Shaping a minibinder for a Gordonia acetyltransferase

The target is a putative acetyltransferase from Gordonia. Its binding site is a mostly helical, nonpolar patch bordered by loops and charged side chains.

Target sequence: MTDYRIDTSGSDKRLVSEILGEAFIDDPVMRWLQPDTSKYAALYRALLTAGHGSRGRMDVCFDGDRAVGAAVWDPPGFRLSGGRQLLAVPRFIAALGGRYRRGQLIEEMFAEYRPKEPHWYLAFVGATLHGRGVGSTLVRTGLESVTGPAYLESSNEANIPLYERFGFVVTAEVRLPDGGPSVWPMYRAAAGG

The binder has 63 residues and meets the site with two helices and their connecting loop.

Starting sequence: GINLFDEDNEELSRIVKRAVNQGFDIYDERKRERGEDGDDDDEADRRELLEIIAIVLYELLNQ

A model of the two together, with the target as the first chain:
């Protein structure tokens, strides 16, 4: 078992965006949103600039000196501020161009499936070192700081068993339009009080 | 601080989304009028789009 170090300082948006950009190279939803994979780091930078992780956590998993994964969490009640969204627009346009409208569509569709009660949100989690427990370590570590229920949308069916081991349950399957793939909202009930 | 950075400003969030949507509508029409409909966006196109969005945003904020 590799002994990973999790950096929870949350201060390096550029590093997190680069890690996630690489980790999501083969993600079906990312491919539908932006087929040019060279834009992925910029897209994640735009999402972090818009505010994801700013009030919660941005964790980086290290194998020695090598960054091998990242997770981004938003706390209950978090909403993107209009000012941060405004500042992020140029970055979204640079990363997506006309596909910006697909990004808006994803946000709108996922809003319908979000739980109404307060919950933590796992916005992104990804690993660049596969099959070595990086994703599991990041999810477990983040959940140690989560109080109350948690929610995520899995963009890859193969990851559903991972989330289920941590108590998440699939609540829906949402098919993206224009031949797009499915996304799976998943909910984890609060630990017993 | 400036009100633009208020964390709970849902009205500003809606205005930004409207400005982006209206900006795209104007931008797409201009590209169509130039015969560039369906072309990939280059850096100059993206700069034009951002300028249109900024103008629409200004107009919406001043209503």

All structures and binding effects described here are computed, so however plausible they look, none is a measurement. Each trial mutates the current lead, the best design so far, and is compared with it. Residues belong to the binder unless marked as the target's.

What does p.Leu12Phe + p.Asp40Leu do to the starting design?

Prediction: Binding is greatly improved, and this becomes the current lead. In the first helix, Phe12 rests against target Gly82 as leucine did, while loop residue Leu40 gains a contact with target Gly97. Glycine leaves the backbone exposed, which may suit both nonpolar side chains, though their effects cannot be separated.

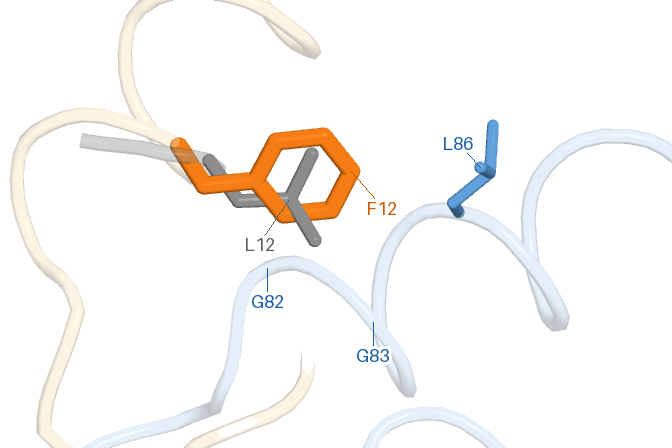
Position 12 is shown for p.Leu12Phe, with the old side chain gray, the new one orange, and target Gly82, Gly83 and Leu86 blue. Each close-up shows one of several predicted models, with close polar atoms joined by dashes; the text counts only contacts that most of the models share.

How does p.Val16Pro + p.Leu49Asn fare?

Prediction: Predicted affinity falls sharply. Residue 16 shifts from target Leu86 to target Gly82, which Phe12 stops touching, and Asn49 only grazes target Ile93. Proline probably distorts the first helix, while asparagine removes nonpolar surface from the second.

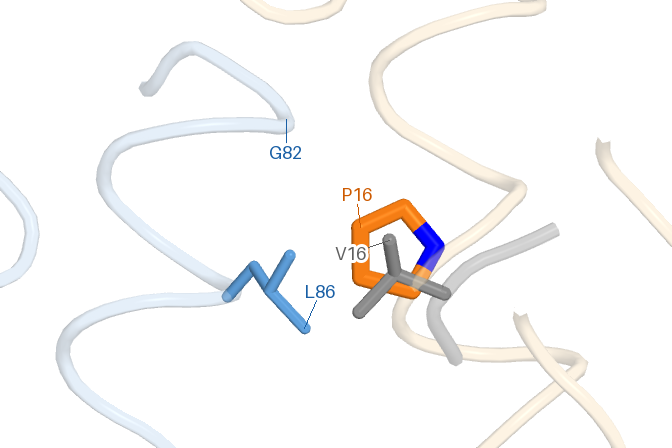
The mutation p.Val16Pro is shown with target Gly82 and Leu86.

What about p.Val20Ile + p.Arg46Gln?

Prediction: The design ranks lower. Residue 20 still meets target Val89 and Tyr100, and residue 46 still meets target Ile93 and Ala94. However, Phe24 leaves target Ile93 and Ser13 loses its hydrogen bond to target Gln85, suggesting a shifted fit.

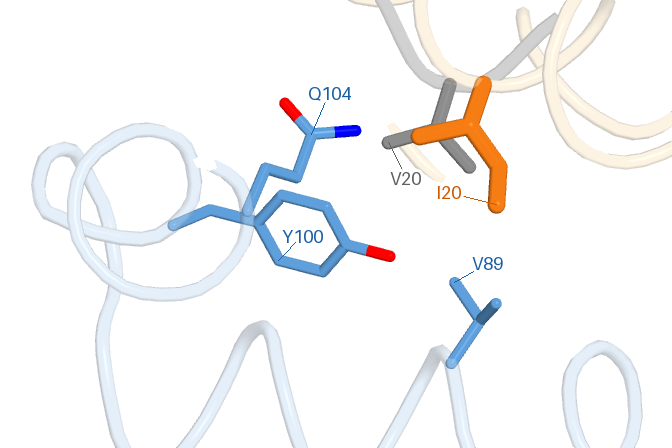
Target Val89, Tyr100 and Gln104 appear beside p.Val20Ile.

What follows from p.Glu10Leu + p.Asn21Leu + p.Arg46Lys?

Prediction: The combination is computed to be unfavorable. The leucines keep their neighbors but cannot form Glu10's salt bridge to target Arg79 or Asn21's hydrogen bond to target Gln104. Lys46 also brings positive charge near target Lys39, which loses its salt bridge with Asp41.

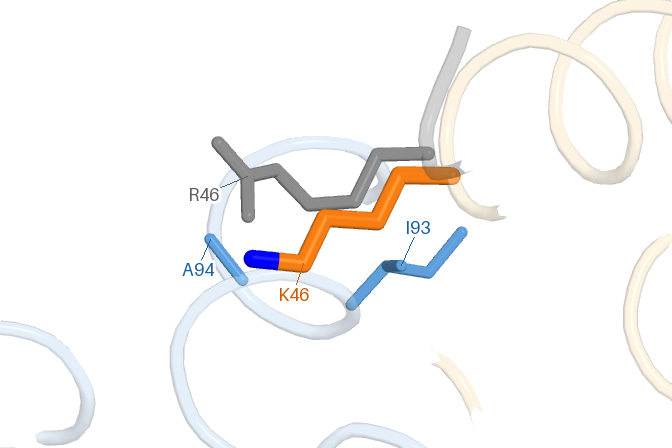
The mutation p.Arg46Lys is shown with target Ile93 and Ala94.

How does p.Phe5Trp + p.Leu50Glu compare?

Prediction: Predicted binding is essentially unchanged, and the current lead stays. Trp5 picks up target Gly83, while Glu50 keeps target Pro90 but loses target Ile93. A gain and a loss may be cancelling.

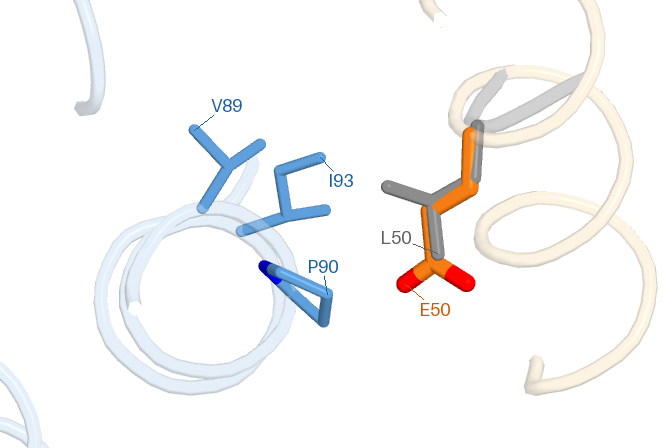
Target Val89, Pro90 and Ile93 appear beside p.Leu50Glu.

What happens with p.Glu7Asp + p.Leu40Asp + p.Arg46Ile?

Prediction: This design ranks far lower. It cannot be placed reliably on the target, so its contacts are unknown. Glu7 only brushed target Arg79, making the removal of Leu40 from target Gly97, or Arg46 from target Ile93 and Ala94, a likelier cause.

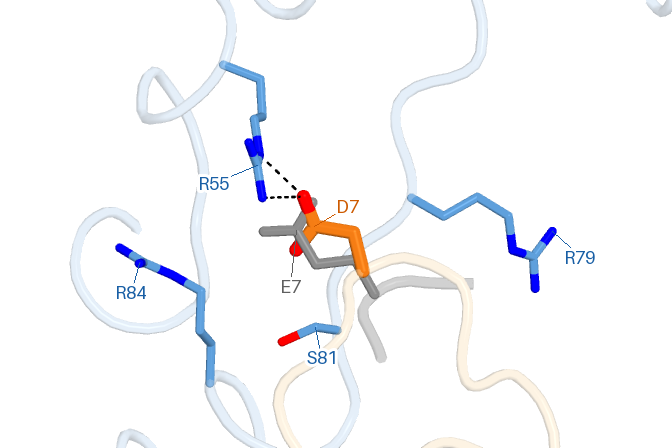
The mutation p.Glu7Asp is shown with target Arg55, Arg79, Ser81 and Arg84.

What is the effect of p.Leu4Thr + p.Val20Leu?

Prediction: The pair is predicted to impair binding severely. Position 4 has no lasting contact either way. Leu20 keeps target Val89 but loses target Tyr100, and Phe24 slips off target Ile93. Leucine may be too long for the space valine fills.

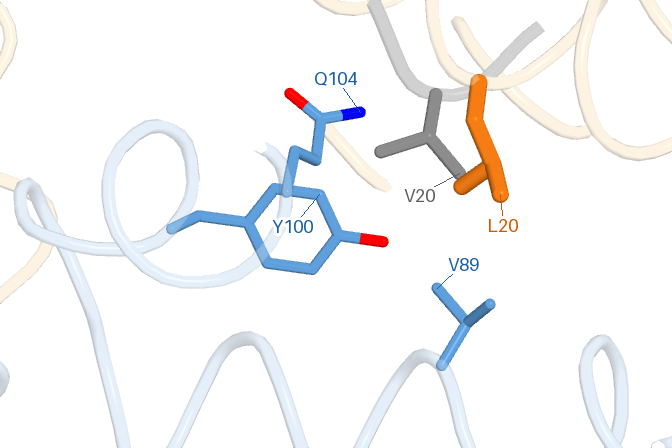
Target Val89, Tyr100 and Gln104 appear beside p.Val20Leu.

How does p.Phe5Glu + p.Ser13Arg + p.Arg47Ala fare?

Prediction: Predicted affinity rises, and all three mutations join the current lead. Arg13 keeps serine's hydrogen bond to target Gln85, lies along target Leu80, Ser81 and Gly82, and reaches target Glu107 for a salt bridge. Nearby, Asp6 now pairs with target Arg79, and Asn9 hydrogen-bonds to the backbone of target Leu80 and Gly82. Positions 5 and 47 make no stable contact, so arginine's length and charge are the likeliest explanation, though it is not tested alone.

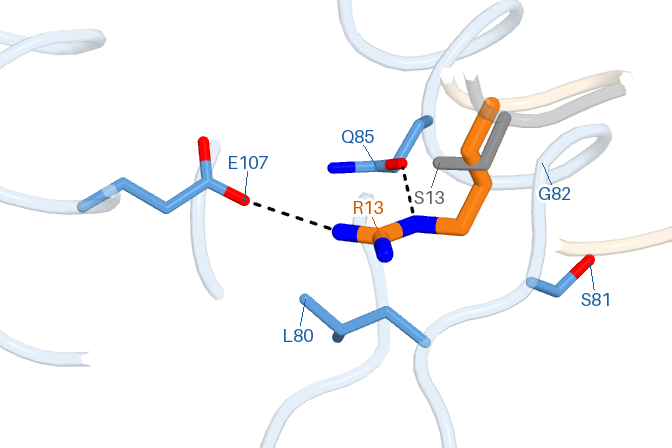
The mutation p.Ser13Arg is shown with target Leu80, Ser81, Gly82, Gln85 and Glu107.

What about p.Asn3Glu + p.Val20Ile + p.Leu50Thr?

Prediction: Predicted binding is greatly reduced, with no trustworthy bound structure to inspect. Asn3 had no regular partner, whereas Val20 touched target Val89 and Tyr100, and Leu50 target Pro90 and Ile93. Disturbing nonpolar contacts on both helices may be responsible.

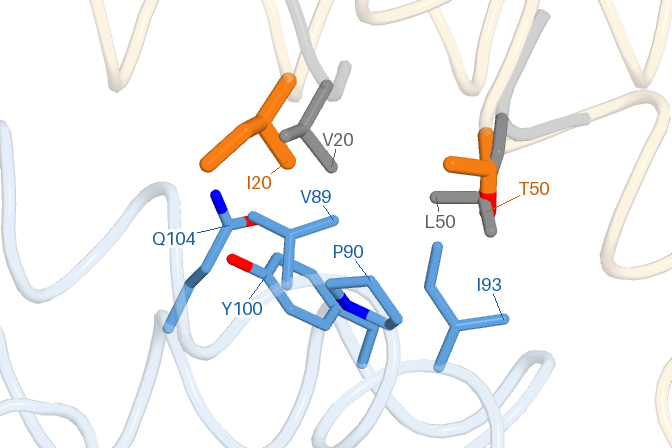
Target Val89, Pro90, Ile93, Tyr100 and Gln104 appear beside p.Val20Ile + p.Leu50Thr.

What does p.Phe12Ile + p.Arg13Tyr do?

Prediction: It is computed to be unfavorable. Ile12 still touches target Gly82, and Tyr13 covers much of the surface arginine did. But the uncharged ring loses the salt bridge to target Glu107 and the hydrogen bond to target Gln85, suggesting that coverage alone is insufficient.

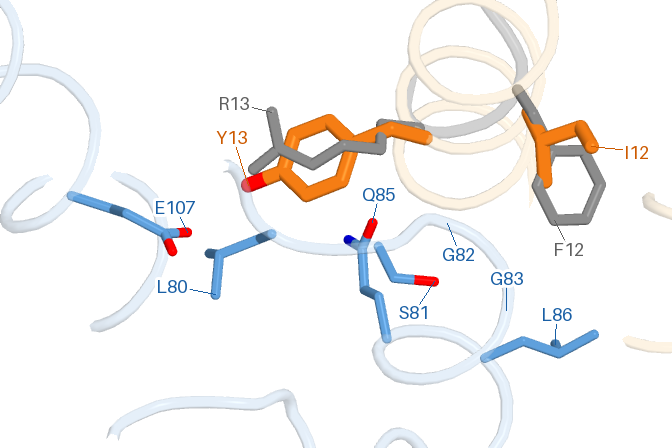
The pair p.Phe12Ile + p.Arg13Tyr is shown with target residues including Leu80, Gly82, Gln85 and Glu107.

How does p.Asp6Asn + p.Phe12Leu + p.Leu49Val compare?

Prediction: Predicted affinity falls steeply. Neutral Asn6 loses the salt bridge to target Arg79, and Arg13 loses its polar links to target Gln85 and Glu107. The smaller Leu12 and Val49 retain target Gly82 and Ile93 respectively, but may cover them less fully.

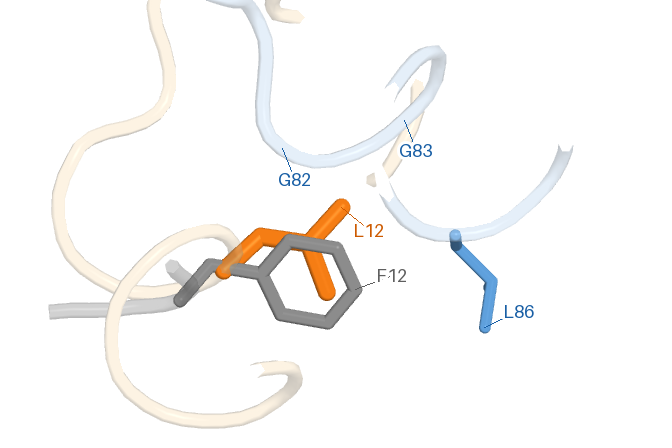
Target Gly82, Gly83 and Leu86 appear beside p.Phe12Leu.

What happens with p.Phe12Leu + p.Arg13Ser + p.Leu40Asp?

Prediction: Restoring these starting residues is predicted to impair binding greatly. Leu12 still meets target Gly82, but Ser13 keeps only the hydrogen bond to target Gln85, and Asp40 lets go of target Gly97. This supports the collective value of Phe12, Arg13 and Leu40.

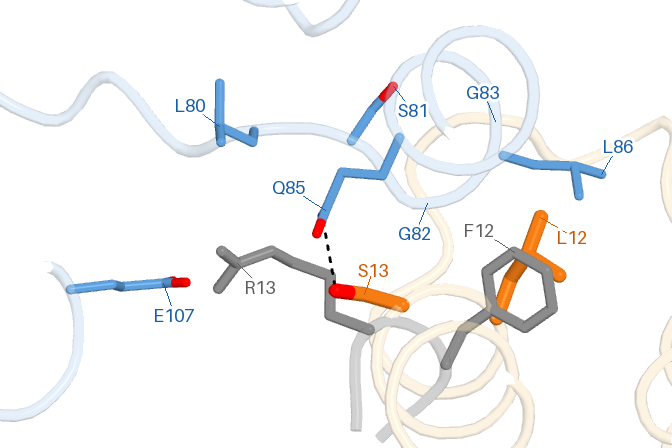
The pair p.Phe12Leu + p.Arg13Ser is shown with target residues including Gly82, Gln85, Leu86 and Glu107.

What follows from p.Glu5Phe + p.Asp6Lys + p.Asn9Pro?

Prediction: The design ranks lower. Position 5 remains unengaged. Lys6 loses target Arg79, whose charge it now shares, and Pro9 cannot supply asparagine's hydrogen bonds to the target backbone. Arg13 also loses its polar links, so these neighbors may support one another.

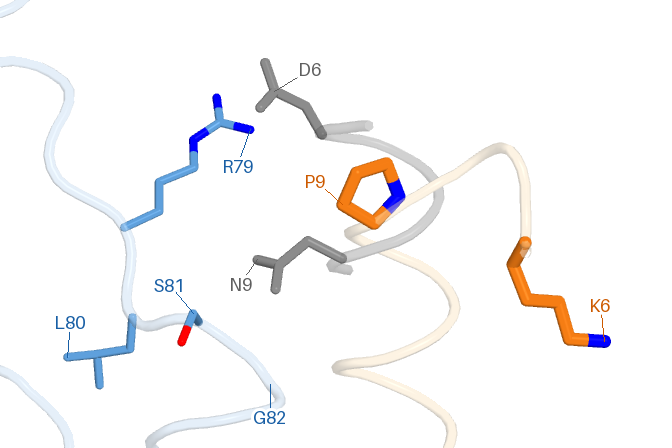
Target Arg79, Leu80, Ser81 and Gly82 appear beside p.Asp6Lys + p.Asn9Pro.

What is the effect of p.Glu10Gln + p.Arg13Gln + p.Leu40Phe?

Prediction: The set is computed to be strongly unfavorable. Position 10 skims target Arg79 as before. Gln13 bonds to the backbone of target Leu80 but gives up the salt bridge to target Glu107. Phe40 adds target Ile93, yet Asp6 and Asp41 lose their salt bridges. The missing charge pairs plausibly outweigh the added packing.

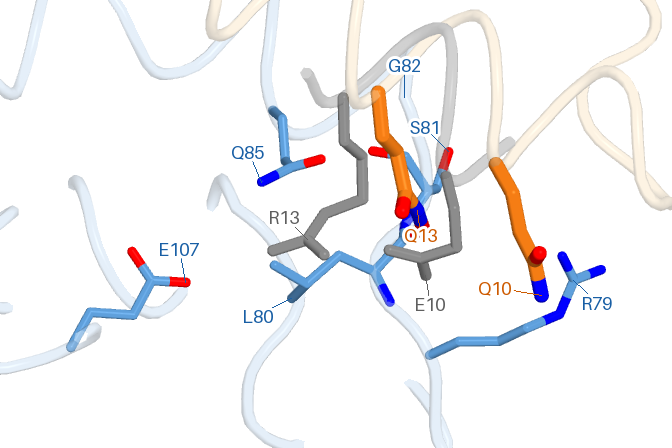
The pair p.Glu10Gln + p.Arg13Gln is shown with target residues including Arg79, Leu80, Gln85 and Glu107.

How does p.Arg46Gln + p.Leu57Val fare?

Prediction: Predicted binding is reduced. Gln46 keeps target Ile93 but loses target Ala94, while Val57 stays on target Leu86. The shorter side chains may shift the binder, since target Arg79 loses its salt bridge with Asp6 and sits near the similarly charged Arg13.

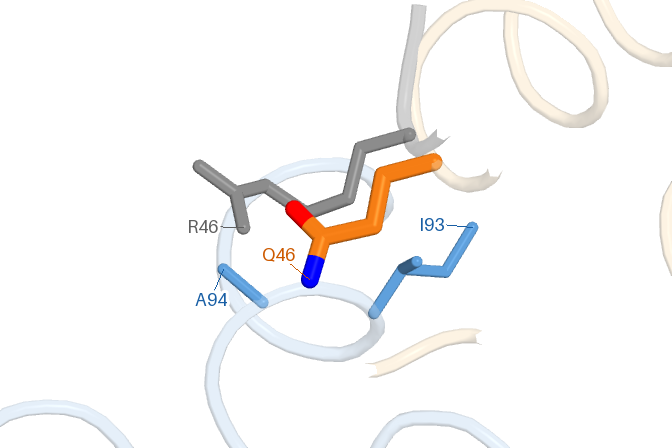
Target Ile93 and Ala94 appear beside p.Arg46Gln.

What does p.Val20Ile + p.Glu51Ala do?

Prediction: Predicted affinity falls sharply. Ile20 keeps target Val89 and Tyr100, and position 51 has no steady partner, so local contacts do not explain the result. Farther away, Asp6 loses its salt bridge and Asn9 its hydrogen bonds, perhaps because extra bulk at position 20 displaces the helix.

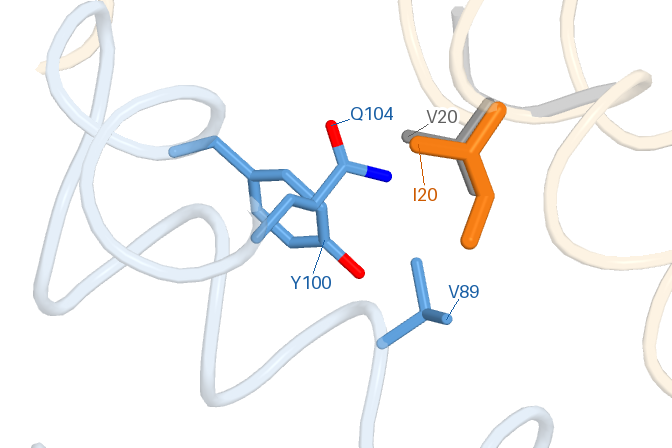
The mutation p.Val20Ile is shown with target Val89, Tyr100 and Gln104.

The best design overall carries p.Phe5Glu + p.Leu12Phe + p.Ser13Arg + p.Asp40Leu + p.Arg47Ala. It ranks far higher than the start, and its interface is predicted with confidence.

Final sequence: GINLEDEDNEEFRRIVKRAVNQGFDIYDERKRERGEDGDLDDEADRAELLEIIAIVLYELLNQ

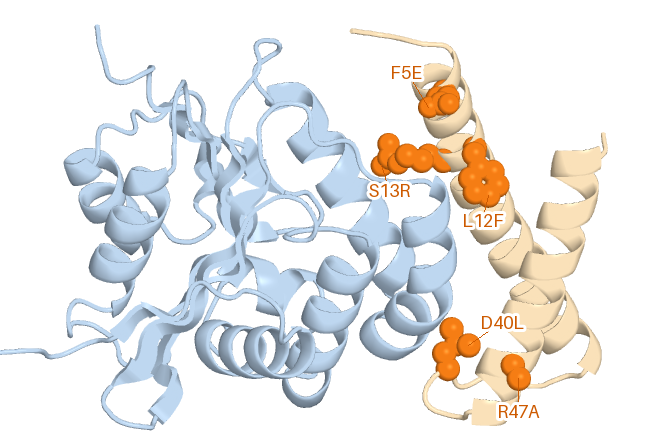
The final complex shows the target in pale blue and the binder in pale orange, with side chains that differ from the start as orange spheres.

For this target, the predictions favor a nonpolar center: Val16 and Leu57 on target Leu86, Val20 on target Val89 and Tyr100, and Phe24, Leu49, Leu50 and the long side chain of Arg46 around target Ile93. They also favor covering target Gly82 with aromatic Phe12 and target Gly97 with nonpolar Leu40.

At the rim, they favor complementary charges: Arg13 with target Glu107, Asp6 with target Arg79, Asp25 with target Arg101, and Asp41 with target Lys39. Asn9 and Asn21 add hydrogen bonds to the target backbone and target Gln104.

Because mutations come in groups, single-position lessons remain inferences. With that caution, the predictions favor avoiding proline in the first helix, side chains larger than valine at position 20, replacements for Arg13 or Arg46, and loss of the negative charge at position 6.